# Shaping a minibinder against a phage coil containing protein

The starting design is a 63-residue minibinder that sets a short strand and a helix against the strands of its target, a coil containing protein from unclassified Caudoviricetes.

Target sequence, possibly a single domain: MKTPNELRIDLAKSQRMKKTQEKWLHFCKRLEDAGCWNEKTEHEGCKIGDSVNFVESKSTSGGCISFSQRKGIAFAFGENNMVVMYRGEMKRIALGA

Starting binder: SFKISKKKLKKVVKEAKEEVKKIKSPKERMEIIKEFAYKLFKEEGVKNKKVYIAIVELIWKLL

Computed backbone of the complex, before any changes:
Amino acid sequence: MKTPNELRIDLAKSQRMKKTQEKWLHFCKRLEDAGCWNEKTEHEGCKIGDSVNFVESKSTSGGCISFSQRKGIAFAFGENNMVVMYRGEMKRIALGA
Amino acid sequence: SFKISKKKLKKVVKEAKEEVKKIKSPKERMEIIKEFAYKLFKEEGVKNKKVYIAIVELIWKLL
Repeated sequence: MKTPNELRIDLAKSQRMKKTQEKWLHFCKRLEDAGCWNEKTEHEGCKIGDSVNFVESKSTSGGCISFSQRKGIAFAFGENNMVVMYRGEMKRIALGA
Repeated sequence: SFKISKKKLKKVVKEAKEEVKKIKSPKERMEIIKEFAYKLFKEEGVKNKKVYIAIVELIWKLL
């Protein structure tokens, strides 16, 4: 059975671009060193590697922030936030209501 | 997709910064940020709870 960080390393190695892969592997090492994120593997049934629907906020022309529905891969869970992998980008999602 | 004004967001972030100024606990700061996010969420008439979550994270990031 793989540890949480072994699962994350597998996800990181699945990235096509080497720069992206290296970014995620570096993040895995930081999580391992910190310890606190490494112990949590799920939130409300969503596990590392699961698909997650989230809303992305983006700056647009005309002085606005737009909010769009996206789908990503759950990567890490903290006390207040989770990290989602979206097209190689690291997205943070607040946990809890 | 839903949009909000950057000017309005900046005002909310400025007010949130004042409220959390002396609070070091990430947990306590997050609870206050949720209150500001909820106010903005309701003011804009948004129904999708995932947008509220995105507003929470956006305010947190901009502090």

The binder's Phe2, Ile4 and Lys6 form backbone hydrogen bonds with target Phe67, Ile65 and Gly63, respectively. Its third helix lies across target Val55, Phe67, Arg92 and Ala94.

Nothing here is measured in a lab: both the structures and the verdicts on them are computed predictions. Each round makes swaps in the best binder so far, called the reference.

## Round 1

What does I4L+I53L do?

Prediction: The modelled interface improves greatly, making this the reference. Binder Leu4 keeps the old contacts, while Leu53 reaches target Gly96 as well as Ala94. Binder Glu57 trades its hydrogen bonds to target Asn81 and Ala94 for a salt bridge with Arg92. Binder Trp60 settles against target Asn81 and Arg92, though binder Phe2 loses its backbone bond. Leucine suits helices better than isoleucine and may reseat this one, but neither swap is tested alone.

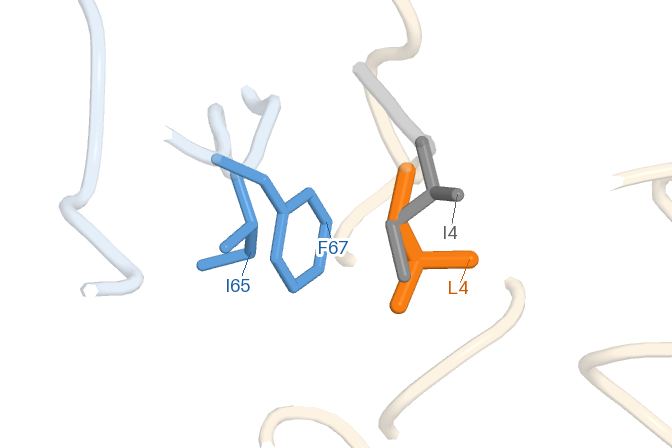
I4L beside target Ile65 and Phe67, with the old side chain gray, the new one orange and the target blue. Each close-up shows one of several predicted models, with close polar atoms joined by dashes; the text follows the consensus of the predictions, so the two can differ.

## Round 2

How does K3H+L4M fare?

Prediction: The modelled interface is essentially unchanged, and the reference stays. Binder His3 keeps target Ser66 but loses Cys64, and Met4 makes leucine's contacts. Binder Phe2 regains its backbone bond, without evident net benefit.

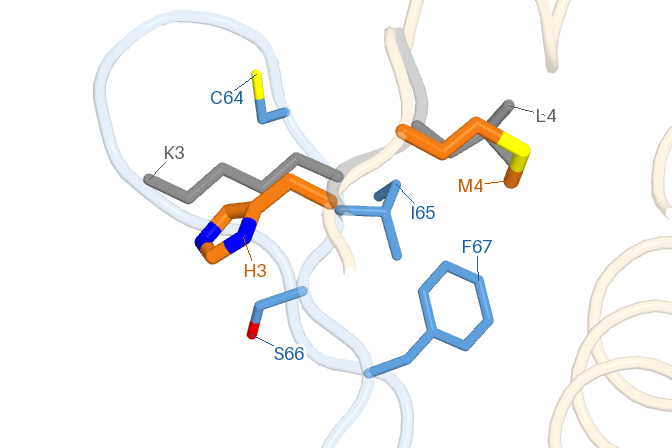
K3H+L4M with target Cys64, Ile65, Ser66 and Phe67.

## Round 3

What comes of K3L+L4M+W60E?

Prediction: The modelled interaction gets stronger, and all three swaps carry forward. Binder Glu60 hydrogen-bonds to target Asn81, where tryptophan only rested, and binder Glu57 bonds there too. Binder Leu3 and Met4 make much the same contacts as their round 2 counterparts. That suggests a polar partner suits Asn81, though Leu3 may also contribute.

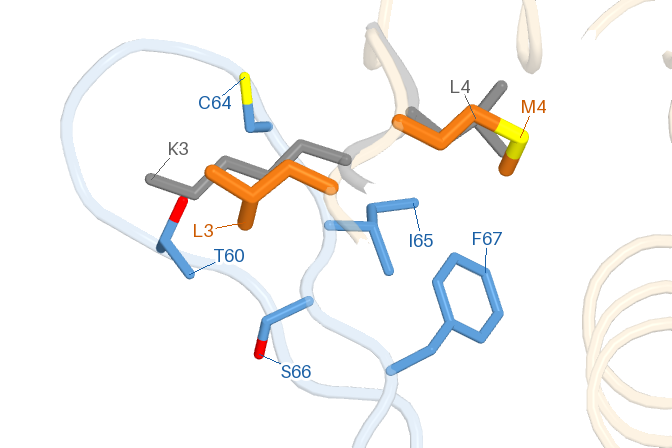
K3L+L4M with target Thr60 and Cys64 through Phe67.

## Round 4

What happens with K6L+L53F+A54M?

Prediction: The modelled interface deteriorates sharply. The binder cannot be placed reliably, so its new contacts are unknown. Leucine cannot reproduce binder Lys6's side-chain hydrogen bond to target Ser59, and the larger helix residues may crowd the target's strands.

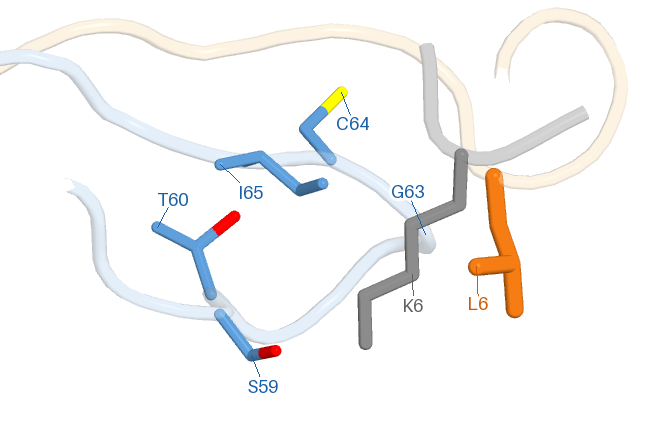
K6L laid onto the earlier pose, near target Ser59, Gly63 and Ile65.

## Round 5

Does K50L+I55M change anything?

Prediction: The modelled interface improves, and this becomes the reference. Binder Leu50 gives up lysine's hydrogen bond to the backbone of target Asn53, but still lies against Asn53 and Val55 and adds Gln69. Binder Met55 touches target Phe67, as isoleucine did. A better nonpolar fit around Val55 and Phe67 is plausible, from either swap or both.

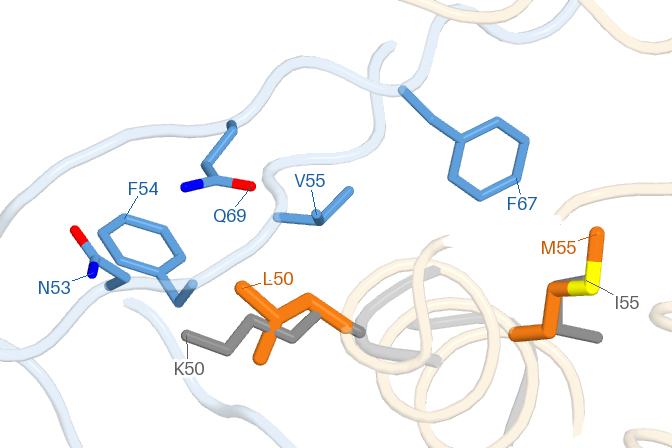
K50L+I55M with target Asn53, Val55, Phe67 and Gln69.

## Round 6

What is the effect of M4I+K7R+F36H?

Prediction: The modelled interaction gets weaker. Binder Ile4 keeps methionine's contacts with target Ile65 and Phe67, and binder positions 7 and 36 have no stable contact with the target before or after. The contacts leave this result unexplained.

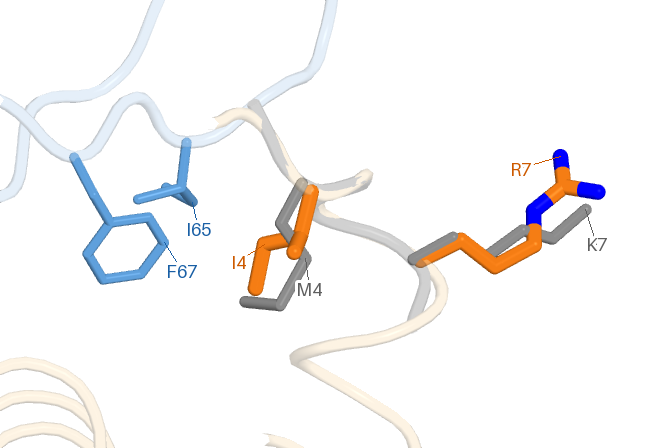
M4I+K7R with target Ile65 and Phe67.

## Round 7

How does K6Y+M55W compare?

Prediction: The modelled interface deteriorates. Binder Tyr6 retains the backbone bond to target Gly63 but loses lysine's contacts with Ser59 and Cys64. Binder Trp55 still meets target Phe67, but binder Val51 no longer does, perhaps displaced by the bulky ring.

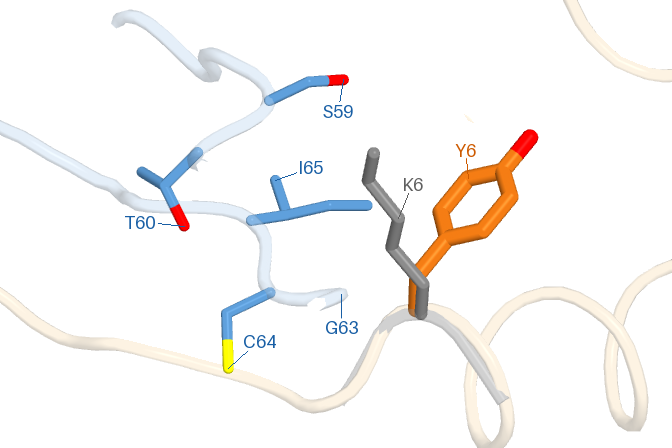
K6Y near target Ser59, Gly63, Cys64 and Ile65.

## Round 8

What follows from S1H+K6L+K34E?

Prediction: The result is a weaker modelled interaction. Binder Leu6, like tyrosine, loses target Ser59 and Cys64, suggesting that lysine's reach and polar tip matter. Binder His1 only grazes target Ser68, where serine sat closely, and binder Glu34 merely brushes target Gly96.

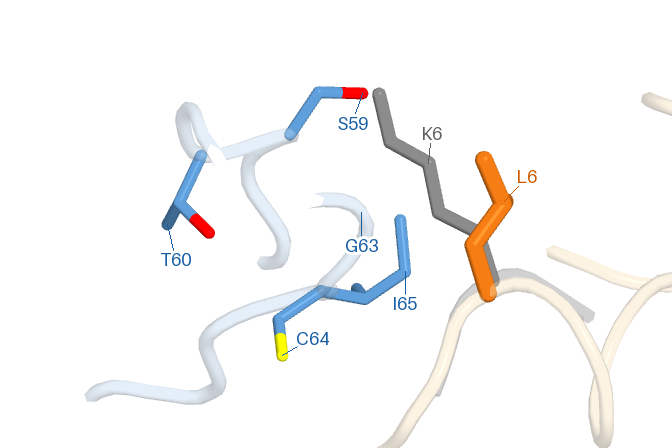
K6L beside target Ser59, Gly63, Cys64 and Ile65.

## Round 9

What about N48M+L53F?

Prediction: The modelled interaction gets much weaker, and no dependable arrangement emerges. Methionine cannot replace binder Asn48's hydrogen bond to target Gln69. Binder Phe53, also present in round 4, may fit poorly beside target Ala94 and Gly96.

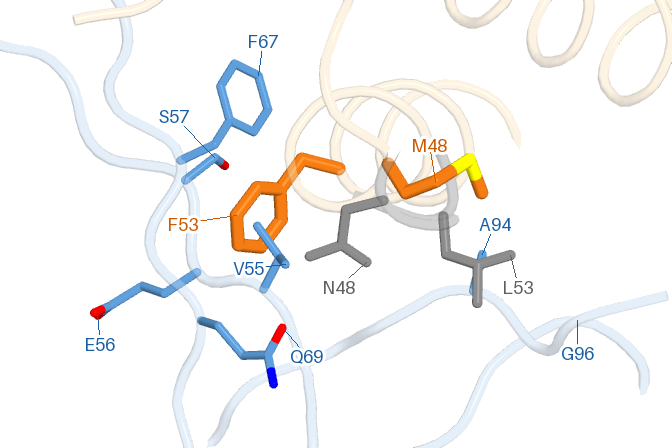
N48M+L53F laid onto the earlier pose, with target Gln69, Ala94 and Gly96.

## Round 10

What does S5T+K34M do?

Prediction: The modelled interaction holds about level, so neither swap is kept. Binder position 5 skims target Gly63 and Cys64 either way, and binder position 34 still makes no lasting contact.

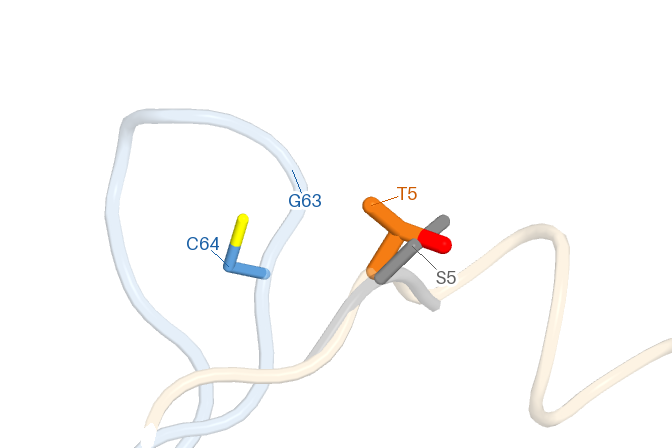
S5T beside target Gly63 and Cys64.

## Round 11

How does S5Q+L53V+E57Y fare?

Prediction: The modelled interface deteriorates greatly, leaving the binder's placement uncertain. Tyrosine lacks the charge behind binder Glu57's salt bridge with target Arg92. Binder Val53, shorter and less helix-friendly than leucine, may add to the cost.

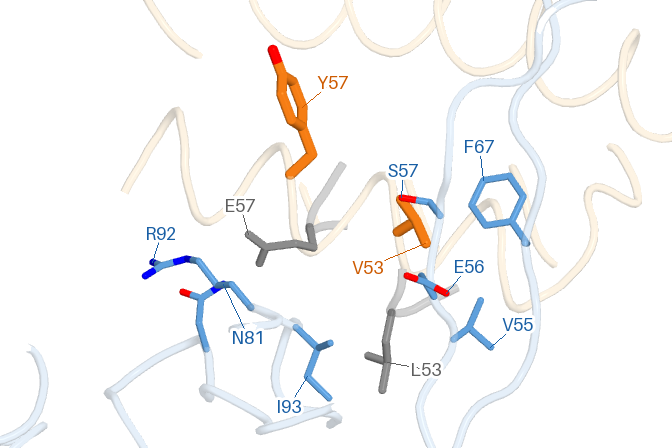
L53V+E57Y laid onto the earlier pose, with target Val55, Asn81, Arg92 and Ile93.

## Round 12

What happens with L53W+A54Y+E57S?

Prediction: A far weaker modelled interaction results. Binder Tyr54 gains a hydrogen bond to target Ser57, but the binder's own Ser57 loses glutamate's links to target Asn81 and Arg92. Binder Trp53 shifts from target Ala94 and Gly96 to Ala97. Binder Leu9, Met30 and Leu50 also lose contacts, as if the large rings unseat the binder.

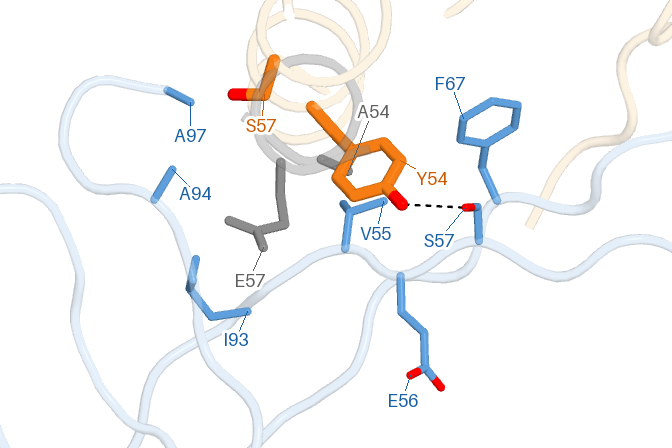
A54Y+E57S with target Val55, Ser57, Phe67 and Ala94.

## Round 13

Does M30T+L50F+L53M change anything?

Prediction: The modelled interface deteriorates. Binder Thr30 hardly reaches target Asn80, binder Phe50 loses target Gln69, and binder Met53 loses target Ala94. The bond from binder Glu60 to target Asn81 also disappears, so the cost may be shared.

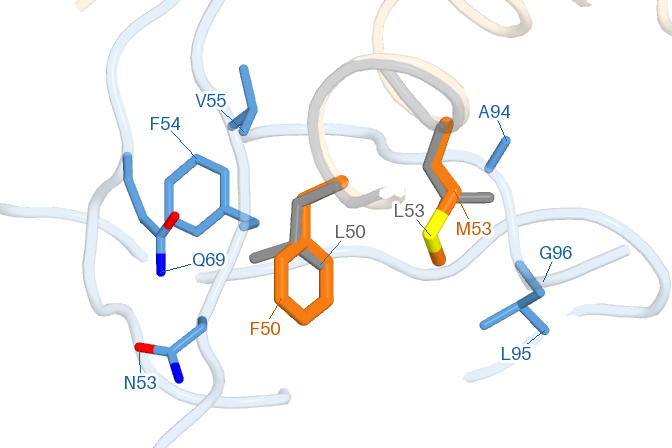
L50F+L53M with target Asn53, Val55, Gln69, Ala94 and Gly96.

## Round 14

What comes of S5A+M55R+E60A?

Prediction: The modelled interaction gets far weaker, with no trustworthy structure to inspect. Binder Arg55 would put a charge in the nonpolar cluster around target Phe67, and binder Ala60 has no side-chain group to bond with target Asn81. Either could be responsible.

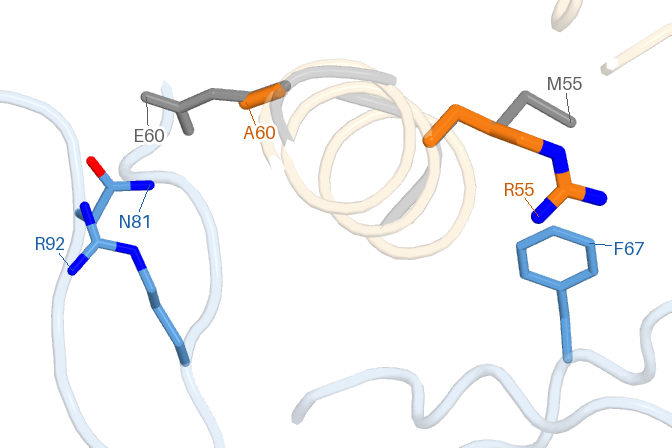
M55R+E60A laid onto the earlier pose, with target Phe67, Asn81 and Arg92.

## Round 15

What is the effect of L3F+L53G?

Prediction: The modelled interface deteriorates sharply. Binder Phe3 adds a contact with target Thr60, but binder Gly53 has no side chain to cover target Ala94 and Gly96. Binder Met30 and Glu60 lose their links to target Asn80 and Asn81. Glycine may both leave a gap and loosen the helix.

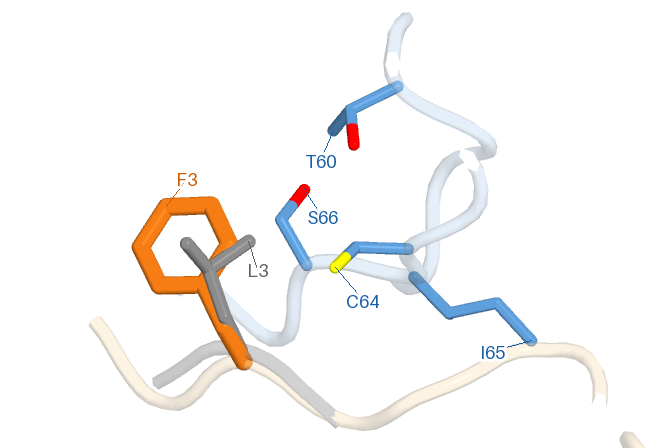
L3F with target Thr60, Cys64, Ile65 and Ser66.

## Round 16

How does L50Q+L58W compare?

Prediction: The modelled interaction becomes much weaker. Binder Gln50 hydrogen-bonds to the target backbone at Asn53 and Val55, and binder Trp58 bonds to target Ser57. Yet binder Met30, Ala54 and Val56 part from target Asn80, Val55 and Ala94, respectively. The new bonds apparently cannot offset the disturbed packing.

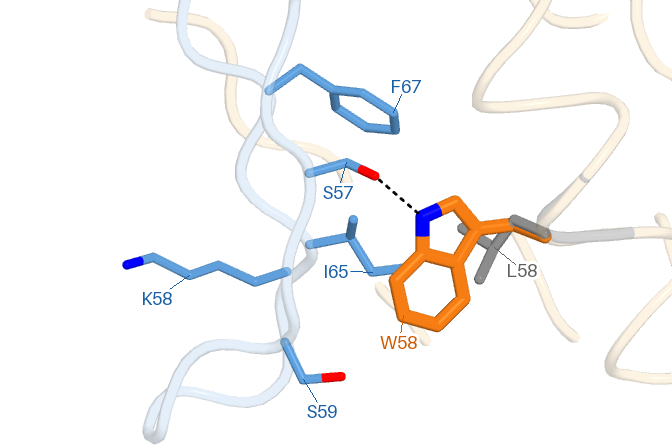
L58W with target Ser57, Lys58, Ile65 and Phe67, the old binder laid onto the new pose.

## Round 17

What follows from M30K+L50K?

Prediction: The modelled interface deteriorates. Returning binder position 50 to lysine loses target Gln69, consistent with leucine helping in round 5. Binder Lys30 leaves target Asn80 to bond with Asn81, perhaps competing with binder Glu60, whose bond there disappears.

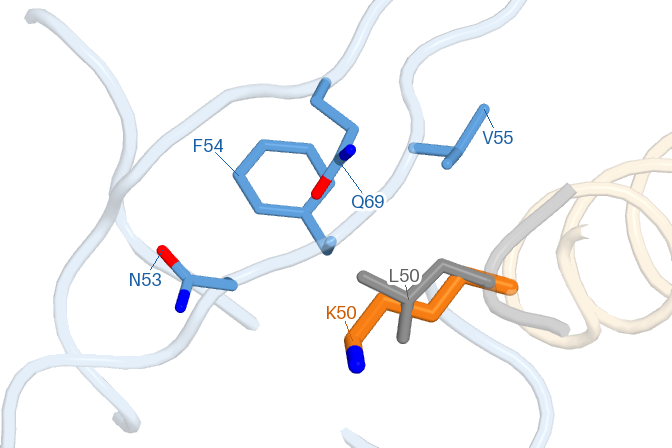
L50K with target Asn53, Phe54, Val55 and Gln69.

## Which design comes out ahead?

The round 5 design carries K3L+I4M+K50L+I53L+I55M+W60E relative to the start. Its modelled interface is greatly improved and confidently predicted.

Final binder: SFLMSKKKLKKVVKEAKEEVKKIKSPKERMEIIKEFAYKLFKEEGVKNKLVYLAMVELIEKLL

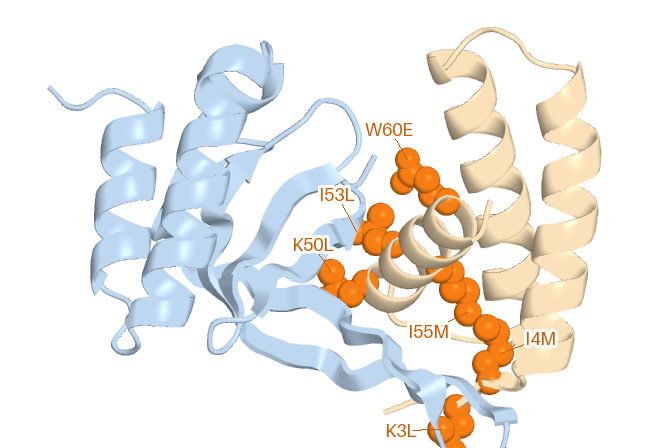
The whole final complex, with the target pale blue, the binder pale orange and the side chains that differ from the start as orange spheres.

## What does this target want from a binder?

Swaps always come in groups here, so preferences at single positions are inferences. The predictions favor a binder strand that pairs its backbone with target Ile65 and Phe67 and has nonpolar side chains at positions 2 and 4. Just beyond it, they favor binder Lys6 reaching target Ser59.

On the binder's third helix, they favor a nonpolar face of moderate bulk: Leu50, Val51, a small Ala54, Met55 and Leu58 over target Val55 and Phe67, and binder Leu53 against target Ala94 and Gly96. Polar partners border this face, with binder Glu57 pairing with target Arg92, binder Glu57 and Glu60 with target Asn81, and binder Asn48 with target Gln69. Binder Met30 adds a contact with target Asn80.

The predictions disfavor designs that replace binder Lys6, Leu53 or Glu57, put aromatic rings at positions 50, 53, 54, 55 or 58, or bring charge into the nonpolar face.